Side-chain replacements in a nanobody against ribosomal protein bS6

The site on small ribosomal subunit protein bS6 from Rickettsia peacockii posed a problem of mixed chemistry. Acidic and basic side chains lay among aliphatic and aromatic ones across a helix and neighbouring strands, so a binder had to cover nonpolar surface while accommodating nearby charges.

Target sequence: MSFYESVFIIRQDVSLNDIDKIVDDFAKIIKDNNGTIIKKEYWGLRTLAYKIGNNKKGHYYFLGLDITGNVKEELERKMKLNENIIRFLTIQADSISSEPSPILKNQSTENAPVIDVTINN

Starting nanobody (VHH) sequence: EVQLVESGGGLVKPGGSLRLSCAASGFTFITYDMAWFRQAPGKEREFVSKIYITGRTEYADSVKGRFTISRDNAKNSLYLQMNSLRAEDTAVYYCARPEPNGPDDDLIWGQGTLVTVSS

Backbone model:
């Protein structure tokens, strides 16, 4: 078991219901493999660091995870196959803070992309 | 210590309204989906409403259009506005915190607040 921070970006035209379904599917994979979601954050609809097709914005979703490397690989495989996910990045971390991420503390809709995603979906 | 403390229950006539509140403490409220459940006498505890961290809401069919769930993340509070109350809404209402990993089997529960709908 290791700690991971995962951020994924969903196409701007995807409904909140479908976003929640995507997250529920990931949560099921994690739970079924004895993993834990330590923190779950929705960062909102935000301007992308660069335009992807016709999309200038995307829904940013954060998961702080305690999972195996095998579960990480399975999650990334699912993210890569999901046509609604336009970018993702998962990195290993030493710990997952219980505090809200700084992007949530600002209370502002000011767009400051947290992760510059270089991995194509 | 995680605590959920419900308030606002009471006796109300059919057609009336009540607003339930749940004060949350001991955890980072904004990062959790939150829910209301209820248990009528002699029945199993049943789902009423859920609010996601995205702001999406979900309702049991029996309460759609009459109940409204909301949250105030600055006050660490969850609310249930109940309108057009019926006798069958009589139950103990529970504030609940779903675990992030999915289904309802790992919820943290409040102590409950009694709602009685009677003439």
């Amino acid at each position: 078991m290791s700690f991971y921070e995962s951020v994924f970006i969903i196409r701007q035209d995807v409904s909140l219901n479908d976003i929640d379904k995507i997250v529920d599917d990931f949560a099921k994979i994690i739970k079924d493999n004895n993993g834990t979601i330590i923190k779950k954050e929705y960062w909102g609809l935000r301007t992308l660091a660069y335009k992807i097709g016709n999309n200038k914005k995307g829904h940013y979703y954060f998961l702080g995870l305690d999972i195996t490397g095998n579960v990480k690989e399975e999650l990334e495989r699912k993210m890569k196959l999901n046509e609604n996910i336009i970018r993702f990045l998962t990195i290993q971390a030493d710990s997952i803070s219980s505090e809200p991420s700084p992007i949530l503390k600002n209370q502002s809709t000011e767009n400051a992309p947290v992760i510059d995603v270089t991995i194509n979906n | 210590e995680v605590q959920l403390v419900e308030s606002g229950g009471g006796l109300v006539k059919p057609g009336g309204s009540l607003r339930l509140s749940c004060a949350a403490s001991g955890f980072t409220f904004i990062t959790y989906d939150m829910a209301w459940f209820r248990q009528a006498p002699g029945k199993e505890r049943e789902f009423v409403s859920k609010i996601y961290i995205t702001g999406r809401t979900e309702y049991a069919d029996s309460v759609k259009g009459r109940f409204t769930i909301s949250r105030d993340n600055a006050k660490n509070s969850l609310y249930l506005q109940m309108n057009s109350l019926r006798a069958e809404d009589t139950a103990v209402y529970y504030c609940a915190r779903p675990e992030p990993n999915g289904p309802d089997d790992d919820l943290i529960w409040g102590q409950g607040t009694l709602v009685t709908v009677s003439s």

Every structure and effect reported here was computed, not measured. Residues are numbered sequentially along each chain, not by an antibody scheme. Each mutant was made from, and compared with, the best design so far, called the incumbent.

1. Binder Pro103, in CDR3, only grazed target Lys31 and was changed to Trp. The prediction suggested essentially unchanged binding. The indole rested against Lys31, but the pose shifted and contacts were lost, including the salt bridge from binder Arg56 to target Asp20. Gains and losses may have cancelled, and the replacement was not kept.

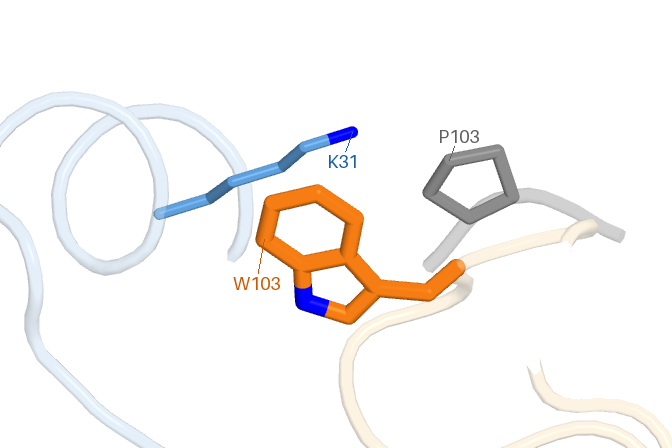
Pro103 to Trp beside target Lys31, with the old binder laid onto the new pose, the old side chain gray, the new one orange and the target residue blue. Here and below, any dashes link polar atoms that lie close in one sampled model; the text counts only contacts that most of the models share.

2. This mutant combined Thr28 to Pro in CDR1 with Asn101 to Asp and Pro103 to Trp in CDR3. Thr28 had touched target Pro100 and hydrogen-bonded to the Ser98 backbone; Asn101 had touched target Lys31, Thr36 and Ile37 and bonded to the Gly35 and Ile37 backbones; Pro103 had grazed Lys31. Predicted affinity came out ahead, and the mutant became the incumbent. Pro28 retained target Pro100, Asp101 retained Ile37 and Trp103 had no stable partner, while the backbone of binder Pro100 gained a hydrogen bond to target Lys40. No single replacement could be credited.

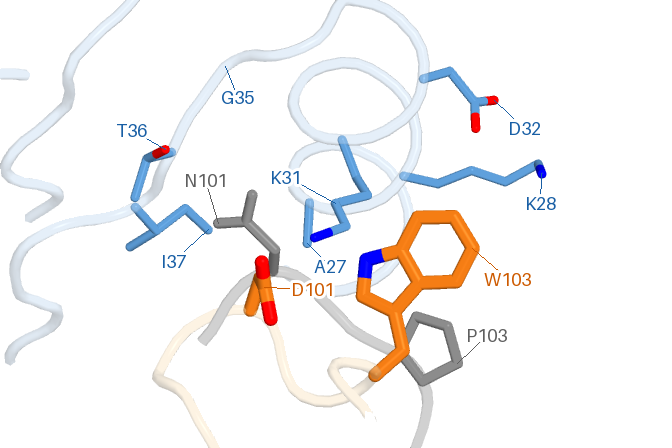
Asn101 to Asp and Pro103 to Trp near target Lys31, Gly35, Thr36 and Ile37.

3. Ile53 to Val, in CDR2, was combined with Asp101 to Asn and Trp103 to Ser. Ile53 had lain against target Lys40, Glu41, Tyr42 and Tyr61, Asp101 against Ile37, and Trp103 against nothing consistently. Incorporating all three was predicted to reduce affinity sharply. No reliable pose emerged, so contacts could not identify the cause.

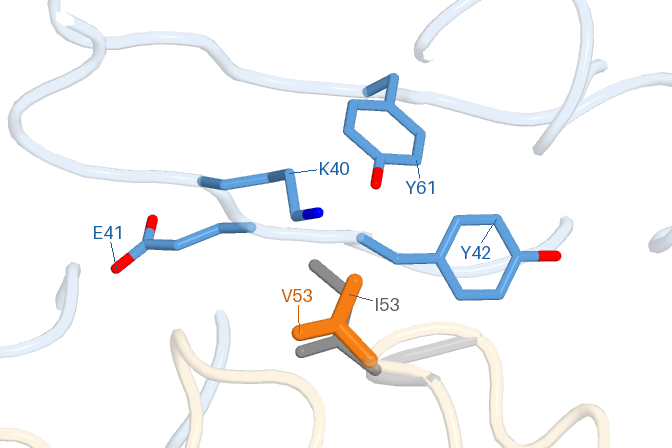
Ile53 to Val with target Lys40, Glu41, Tyr42 and Tyr61.

4. Asp33 to Lys reversed the charge of a CDR1 residue that formed a salt bridge with target Lys40. The computed verdict was a severely impaired binder. The complex could not be modelled with confidence, plausibly because an attraction had become a repulsion between two lysines.

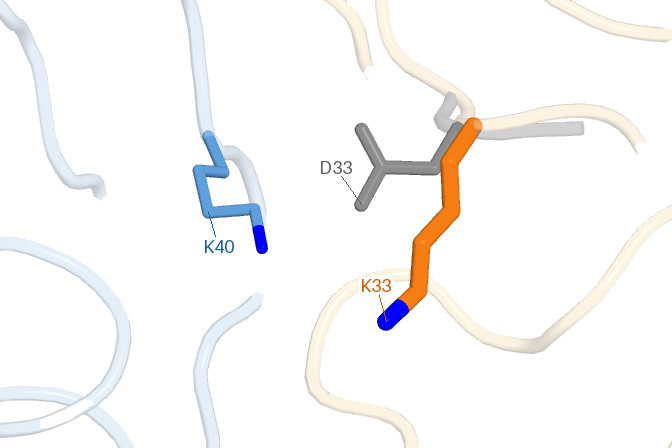
Asp33 to Lys with target Lys40.

5. Pro98 to Tyr altered a CDR3 position with no lasting target contact. The binder carrying it slightly outperformed the incumbent in predicted binding and succeeded it. Tyr98 also made no lasting contact, but binder Pro100 gained target Ile38 while binder Thr31 lost target Lys39. Any benefit was probably indirect, perhaps through the shape of the loop.

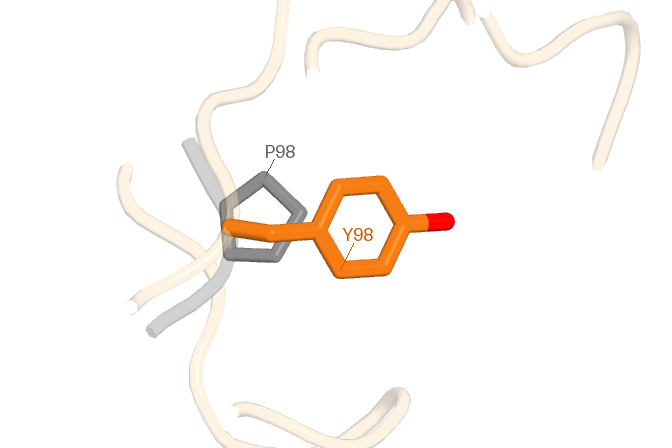
Pro98 to Tyr, with no target residue near enough to draw.

6. Ile53 to His put an imidazole where the binder met target Lys40, Glu41, Tyr42 and Tyr61. Following this replacement, predicted binding was greatly reduced, and no dependable pose remained. A flat, polar ring probably suited the tyrosines and the lysine's hydrocarbon stem less well than a branched aliphatic chain did.

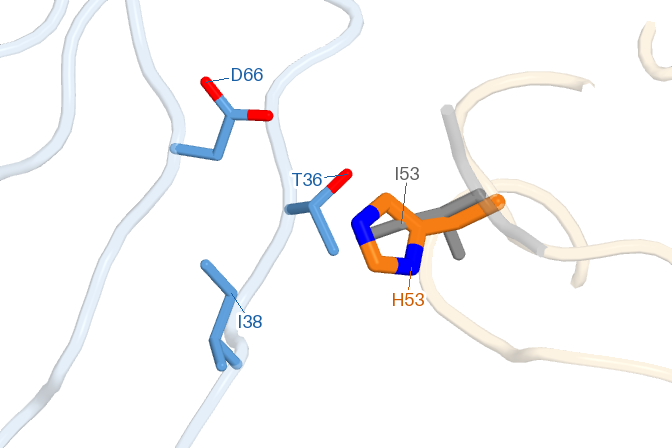
Ile53 to His, with the old binder laid onto the new pose and target Thr36, Ile38 and Asp66 drawn.

7. Asp33 to Trp exchanged the binder's salt-bridge partner for target Lys40 for a large neutral ring. Modelling suggested much poorer binding and left the placement uncertain. Since lysine had also failed here, loss of the carboxylate was a likely common cause, although bulk may have contributed.

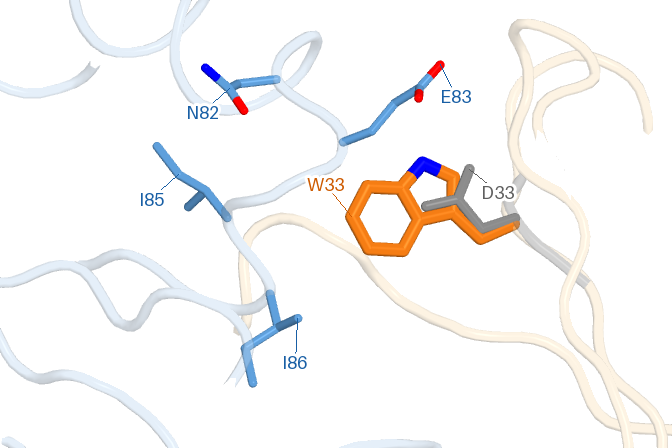
Asp33 to Trp, with the old binder laid onto the new pose and target Asn82, Glu83, Ile85 and Ile86 drawn.

8. Ile53 to Phe, Gly55 to Val and Asp101 to Val were made together. Ile53 had occupied the patch around target Tyr42, Gly55 had no regular contact, and Asp101 had touched target Ile37 and bonded to its backbone. Computed affinity came out far behind the incumbent's, without a credible pose. Crowding in CDR2 was one possible cause, but the replacements could not be separated.

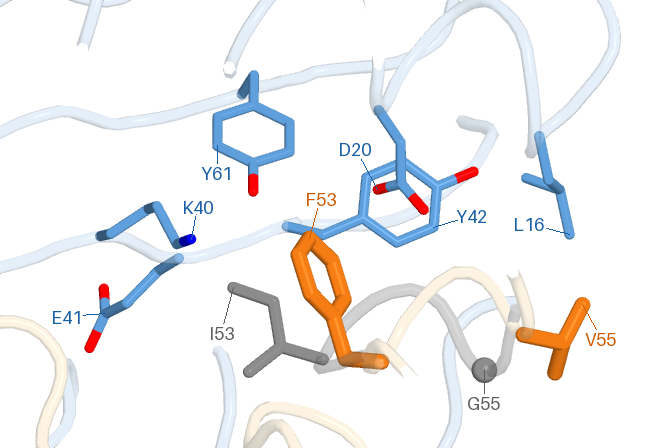
Ile53 to Phe and Gly55 to Val near target Leu16, Asp20, Lys40 and Tyr42.

9. This mutant carried Tyr52 to Asn and Thr54 to Ile in CDR2, and Pro100 to Tyr in CDR3. Tyr52 had touched target Asp20; Thr54 had hydrogen-bonded to Asp20 and touched target Tyr42; binder Pro100 had covered target Ile37, Ile38 and Lys39. Incorporating the set was predicted to reduce affinity. Asn52 bonded to Asp20 and Ile54 reached target Leu16, Ile19 and Tyr61, but Tyr100 lacked the backbone bond to target Lys40, and binder Arg56 lost its bond to target Asn17. These losses may have outweighed the added packing.

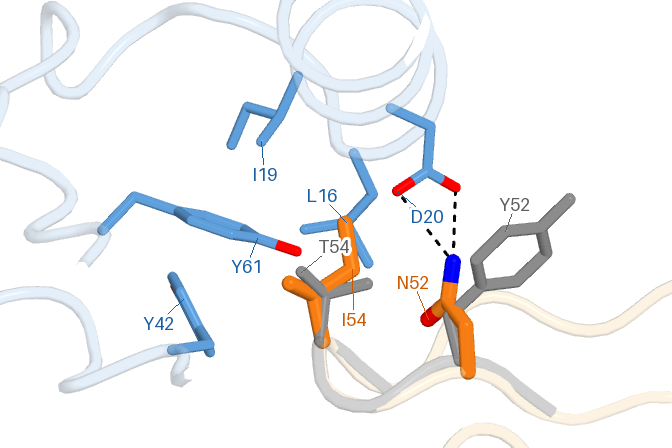
Thr54 to Ile and Tyr52 to Asn with target Leu16, Ile19, Asp20, Tyr42 and Tyr61.

10. Binder Pro100, which lay along target Ile37, Ile38 and Lys39 and bonded through its backbone to Lys40, was changed to Ala. The predicted verdict was an impaired binder. Ala100 kept only Ile37, and binder Asp101 traded its bond to the Ile37 backbone for a salt bridge with target Lys31. The proline ring probably supplied both packing surface and a restrained backbone.

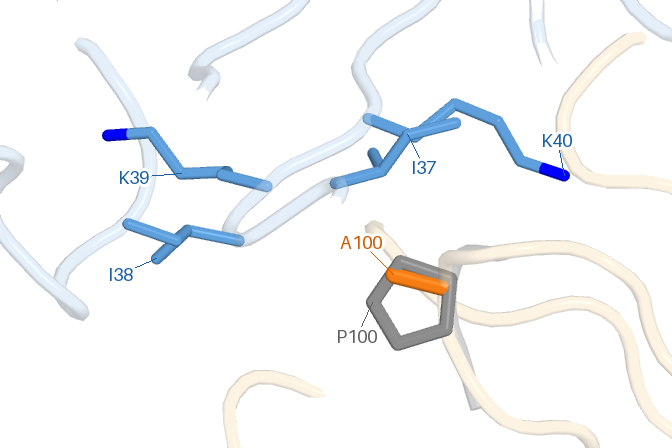
Binder Pro100 to Ala with target Ile37, Ile38, Lys39 and Lys40.

11. Tyr52 to Asn, made alone, removed the binder ring that rested on target Asp20. This mutant roughly matched the incumbent in modelled binding and was not retained. Asn52 hydrogen-bonded to Asp20 while binder Thr54 ceased to, which suggested an even exchange. The loss in mutant 9 therefore more likely involved its other replacements.

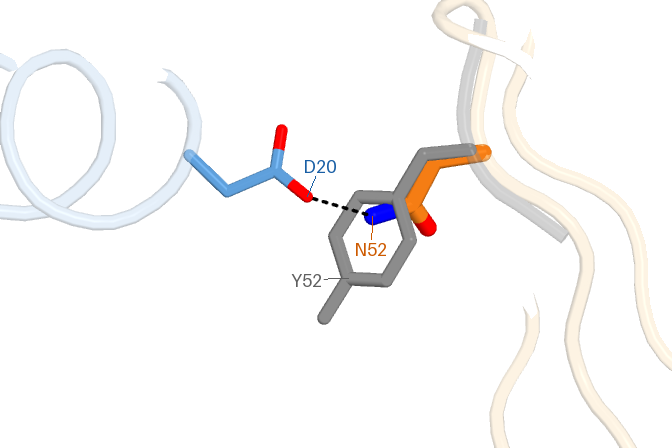
Tyr52 to Asn with target Asp20.

12. Asp33 to Lys, Ile53 to Val and Asp101 to Thr altered the binder's contacts with target Lys40, the Tyr42 patch and Ile37, respectively. Following these replacements, expected binding fell steeply, and no trustworthy pose was found. The charge reversal had been comparably damaging alone and may have sufficed.

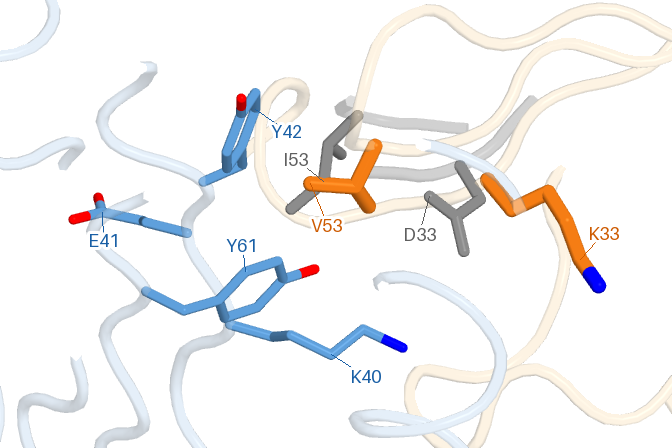
Ile53 to Val and Asp33 to Lys with target Lys40, Glu41, Tyr42 and Tyr61.

13. Asp33 to Gln was joined by Thr54 to Val and Arg56 to Glu in CDR2. Asp33 had paired with target Lys40, Thr54 had met target Asp20 and Tyr42, and Arg56 had contacted target Leu16 and Asn17 and formed a salt bridge with Asp20. The prediction suggested poorer binding. Gln33 hydrogen-bonded to Lys40, Val54 added Leu16 and Ile19 on the target helix, and Glu56 lay against its Asn17, Asp20 and Lys21. Losing both salt bridges plausibly cost more than the new packing returned.

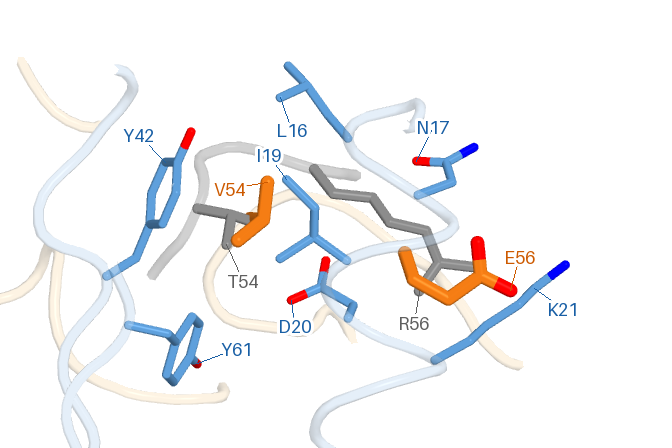
Thr54 to Val and Arg56 to Glu near target Leu16, Asn17, Ile19, Asp20 and Lys21.

14. Pro28 to Thr and Phe29 to Ile, in CDR1, accompanied Ile53 to Val. Pro28 had touched target Pro100, Phe29 had no persistent partner, and Ile53 had met target Lys40, Glu41, Tyr42 and Tyr61. Predicted affinity came out behind. Thr28 still touched target Pro100, but Val53 no longer reached Glu41 or Tyr42. Valine may have been too short, although it was never tested alone.

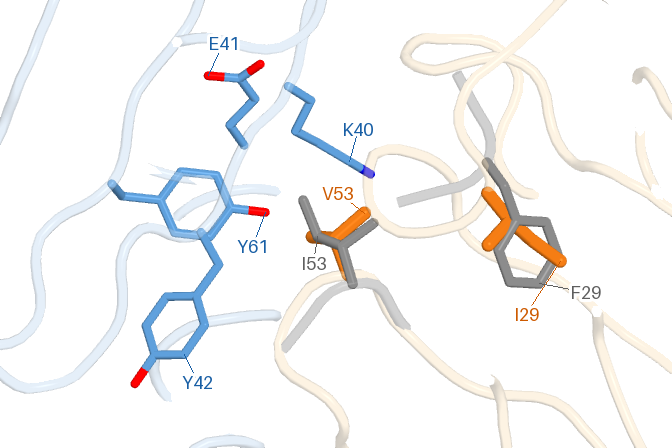
Ile53 to Val and Phe29 to Ile with target Lys40, Glu41, Tyr42 and Tyr61.

15. Binder Thr54, which hydrogen-bonded to target Asp20 and touched Tyr42, was changed to Leu. Incorporating it was predicted to boost affinity greatly, and the mutant became the incumbent. Leu54 nestled against target Leu16, Ile19, Asp20 and Tyr42, while the backbones of binder Leu54, Gly55 and Arg56 bonded to Asp20. Leucine apparently covered the nonpolar patch while the main chain satisfied the carboxylate. Isoleucine and valine had reached this patch too, but accompanying replacements may have masked any benefit.

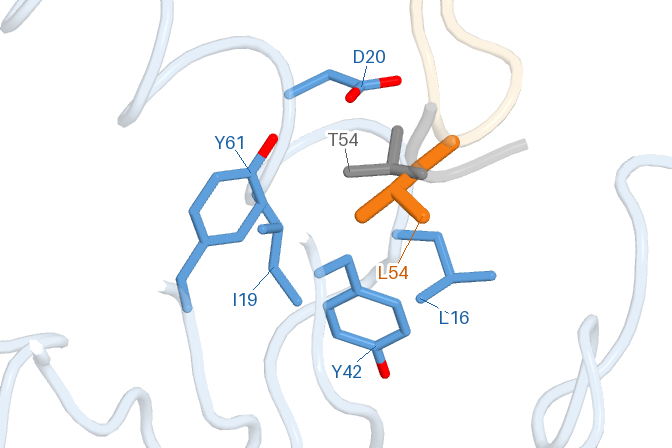
Thr54 to Leu with target Leu16, Ile19, Asp20, Tyr42 and Tyr61.

16. Ile53 to Arg changed a binder residue that now touched only target Lys40. The computed verdict was a much weaker binder. Arg53 hydrogen-bonded to the Lys40 backbone but brought its positive charge close to that lysine's. Repulsion probably outweighed both this bond and new salt bridges from binder Asp101 and Asp106 to target Lys31.

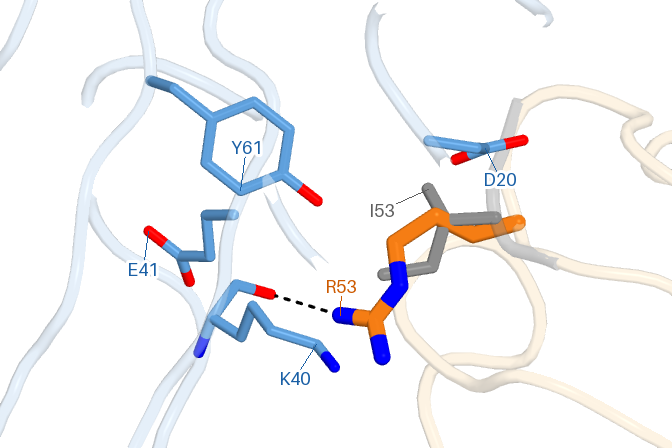
Ile53 to Arg with target Asp20, Lys40, Glu41 and Tyr61.

17. Arg56 to Gly removed a binder side chain at a position that touched target Asn17, Asp20 and Lys21 and hydrogen-bonded to Asn17. The mutant fell far short of the incumbent in predicted binding. Gly56 made only backbone bonds, to Asn17 and Asp20, and binder Gly55 lost its bond to Asp20. Lost packing and a looser loop were plausible causes.

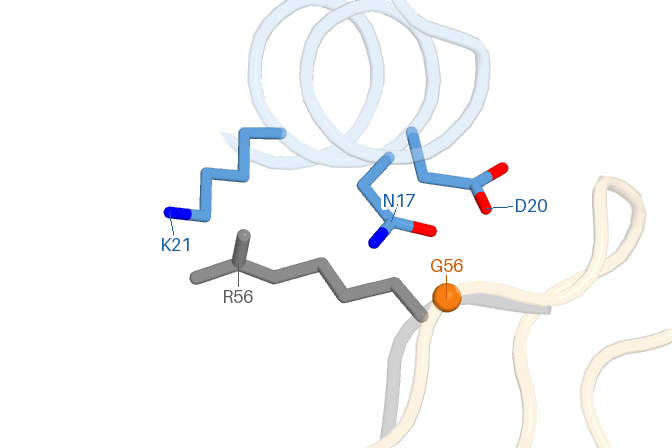
Arg56 to Gly with target Asn17, Asp20 and Lys21.

18. Arg56 to Asn placed a short amide where the arginine had lain along target Asn17, Asp20 and Lys21. Following this replacement, modelled binding was strongly reduced. Asn56 touched Asn17 and Asp20 and bonded to both through its backbone, but missed Lys21. Together with the glycine result, this suggested that arginine's length or charge mattered more than loop flexibility.

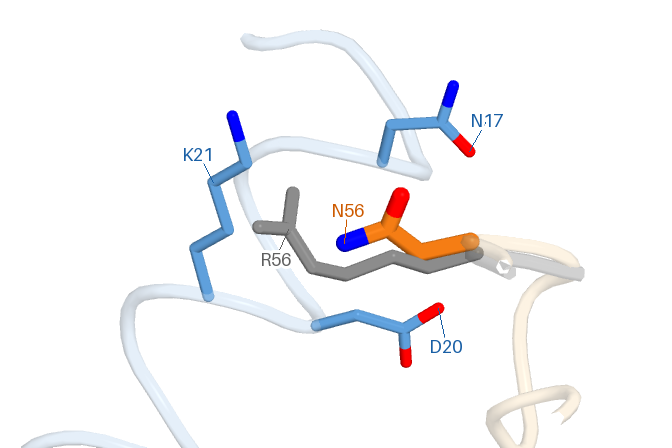
Arg56 to Asn with target Asn17, Asp20 and Lys21.

19. Binder Trp103, which by now rested on target Lys31, was changed to Ser. The prediction suggested about the same binding, and the incumbent was retained. Ser103 scarcely reached Lys31, so the indole's contact probably contributed little.

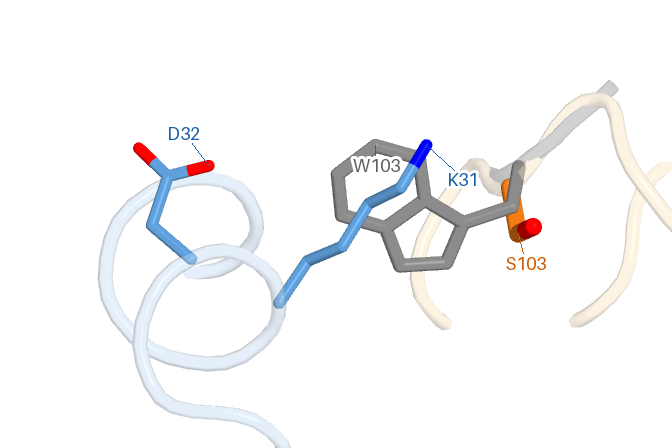
Trp103 to Ser with target Lys31 and Asp32.

The best design was mutant 15, which carried Thr28 to Pro, Thr54 to Leu, Pro98 to Tyr, Asn101 to Asp and Pro103 to Trp. It was predicted to bind far better than the starting nanobody, and its interface was modelled with confidence.

Final sequence: EVQLVESGGGLVKPGGSLRLSCAASGFPFITYDMAWFRQAPGKEREFVSKIYILGRTEYADSVKGRFTISRDNAKNSLYLQMNSLRAEDTAVYYCARYEPDGWDDDLIWGQGTLVTVSS

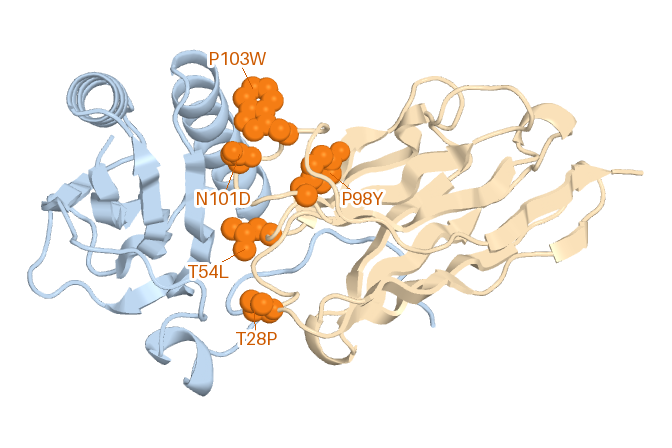
The final complex, with the target pale blue, the binder pale orange and side chains that differ from the start as orange spheres.

Overall, the predictions favored a binder that held the target helix with CDR2 and engaged target Lys40 from all three loops. On the helix side, they favored leucine at binder position 54, against target Leu16, Ile19 and nearby Tyr42, with the loop backbone bonded to target Asp20 and a long, basic arginine at position 56. Around Lys40, they favored an acidic Asp33, an aliphatic Ile53 and a rigid Pro100 in the binder. Binder positions 52 and 103 tolerated smaller polar residues. The replacements to avoid, as predicted, were lysine or tryptophan at 33, histidine or arginine at 53, glycine or asparagine at 56, and alanine at 100.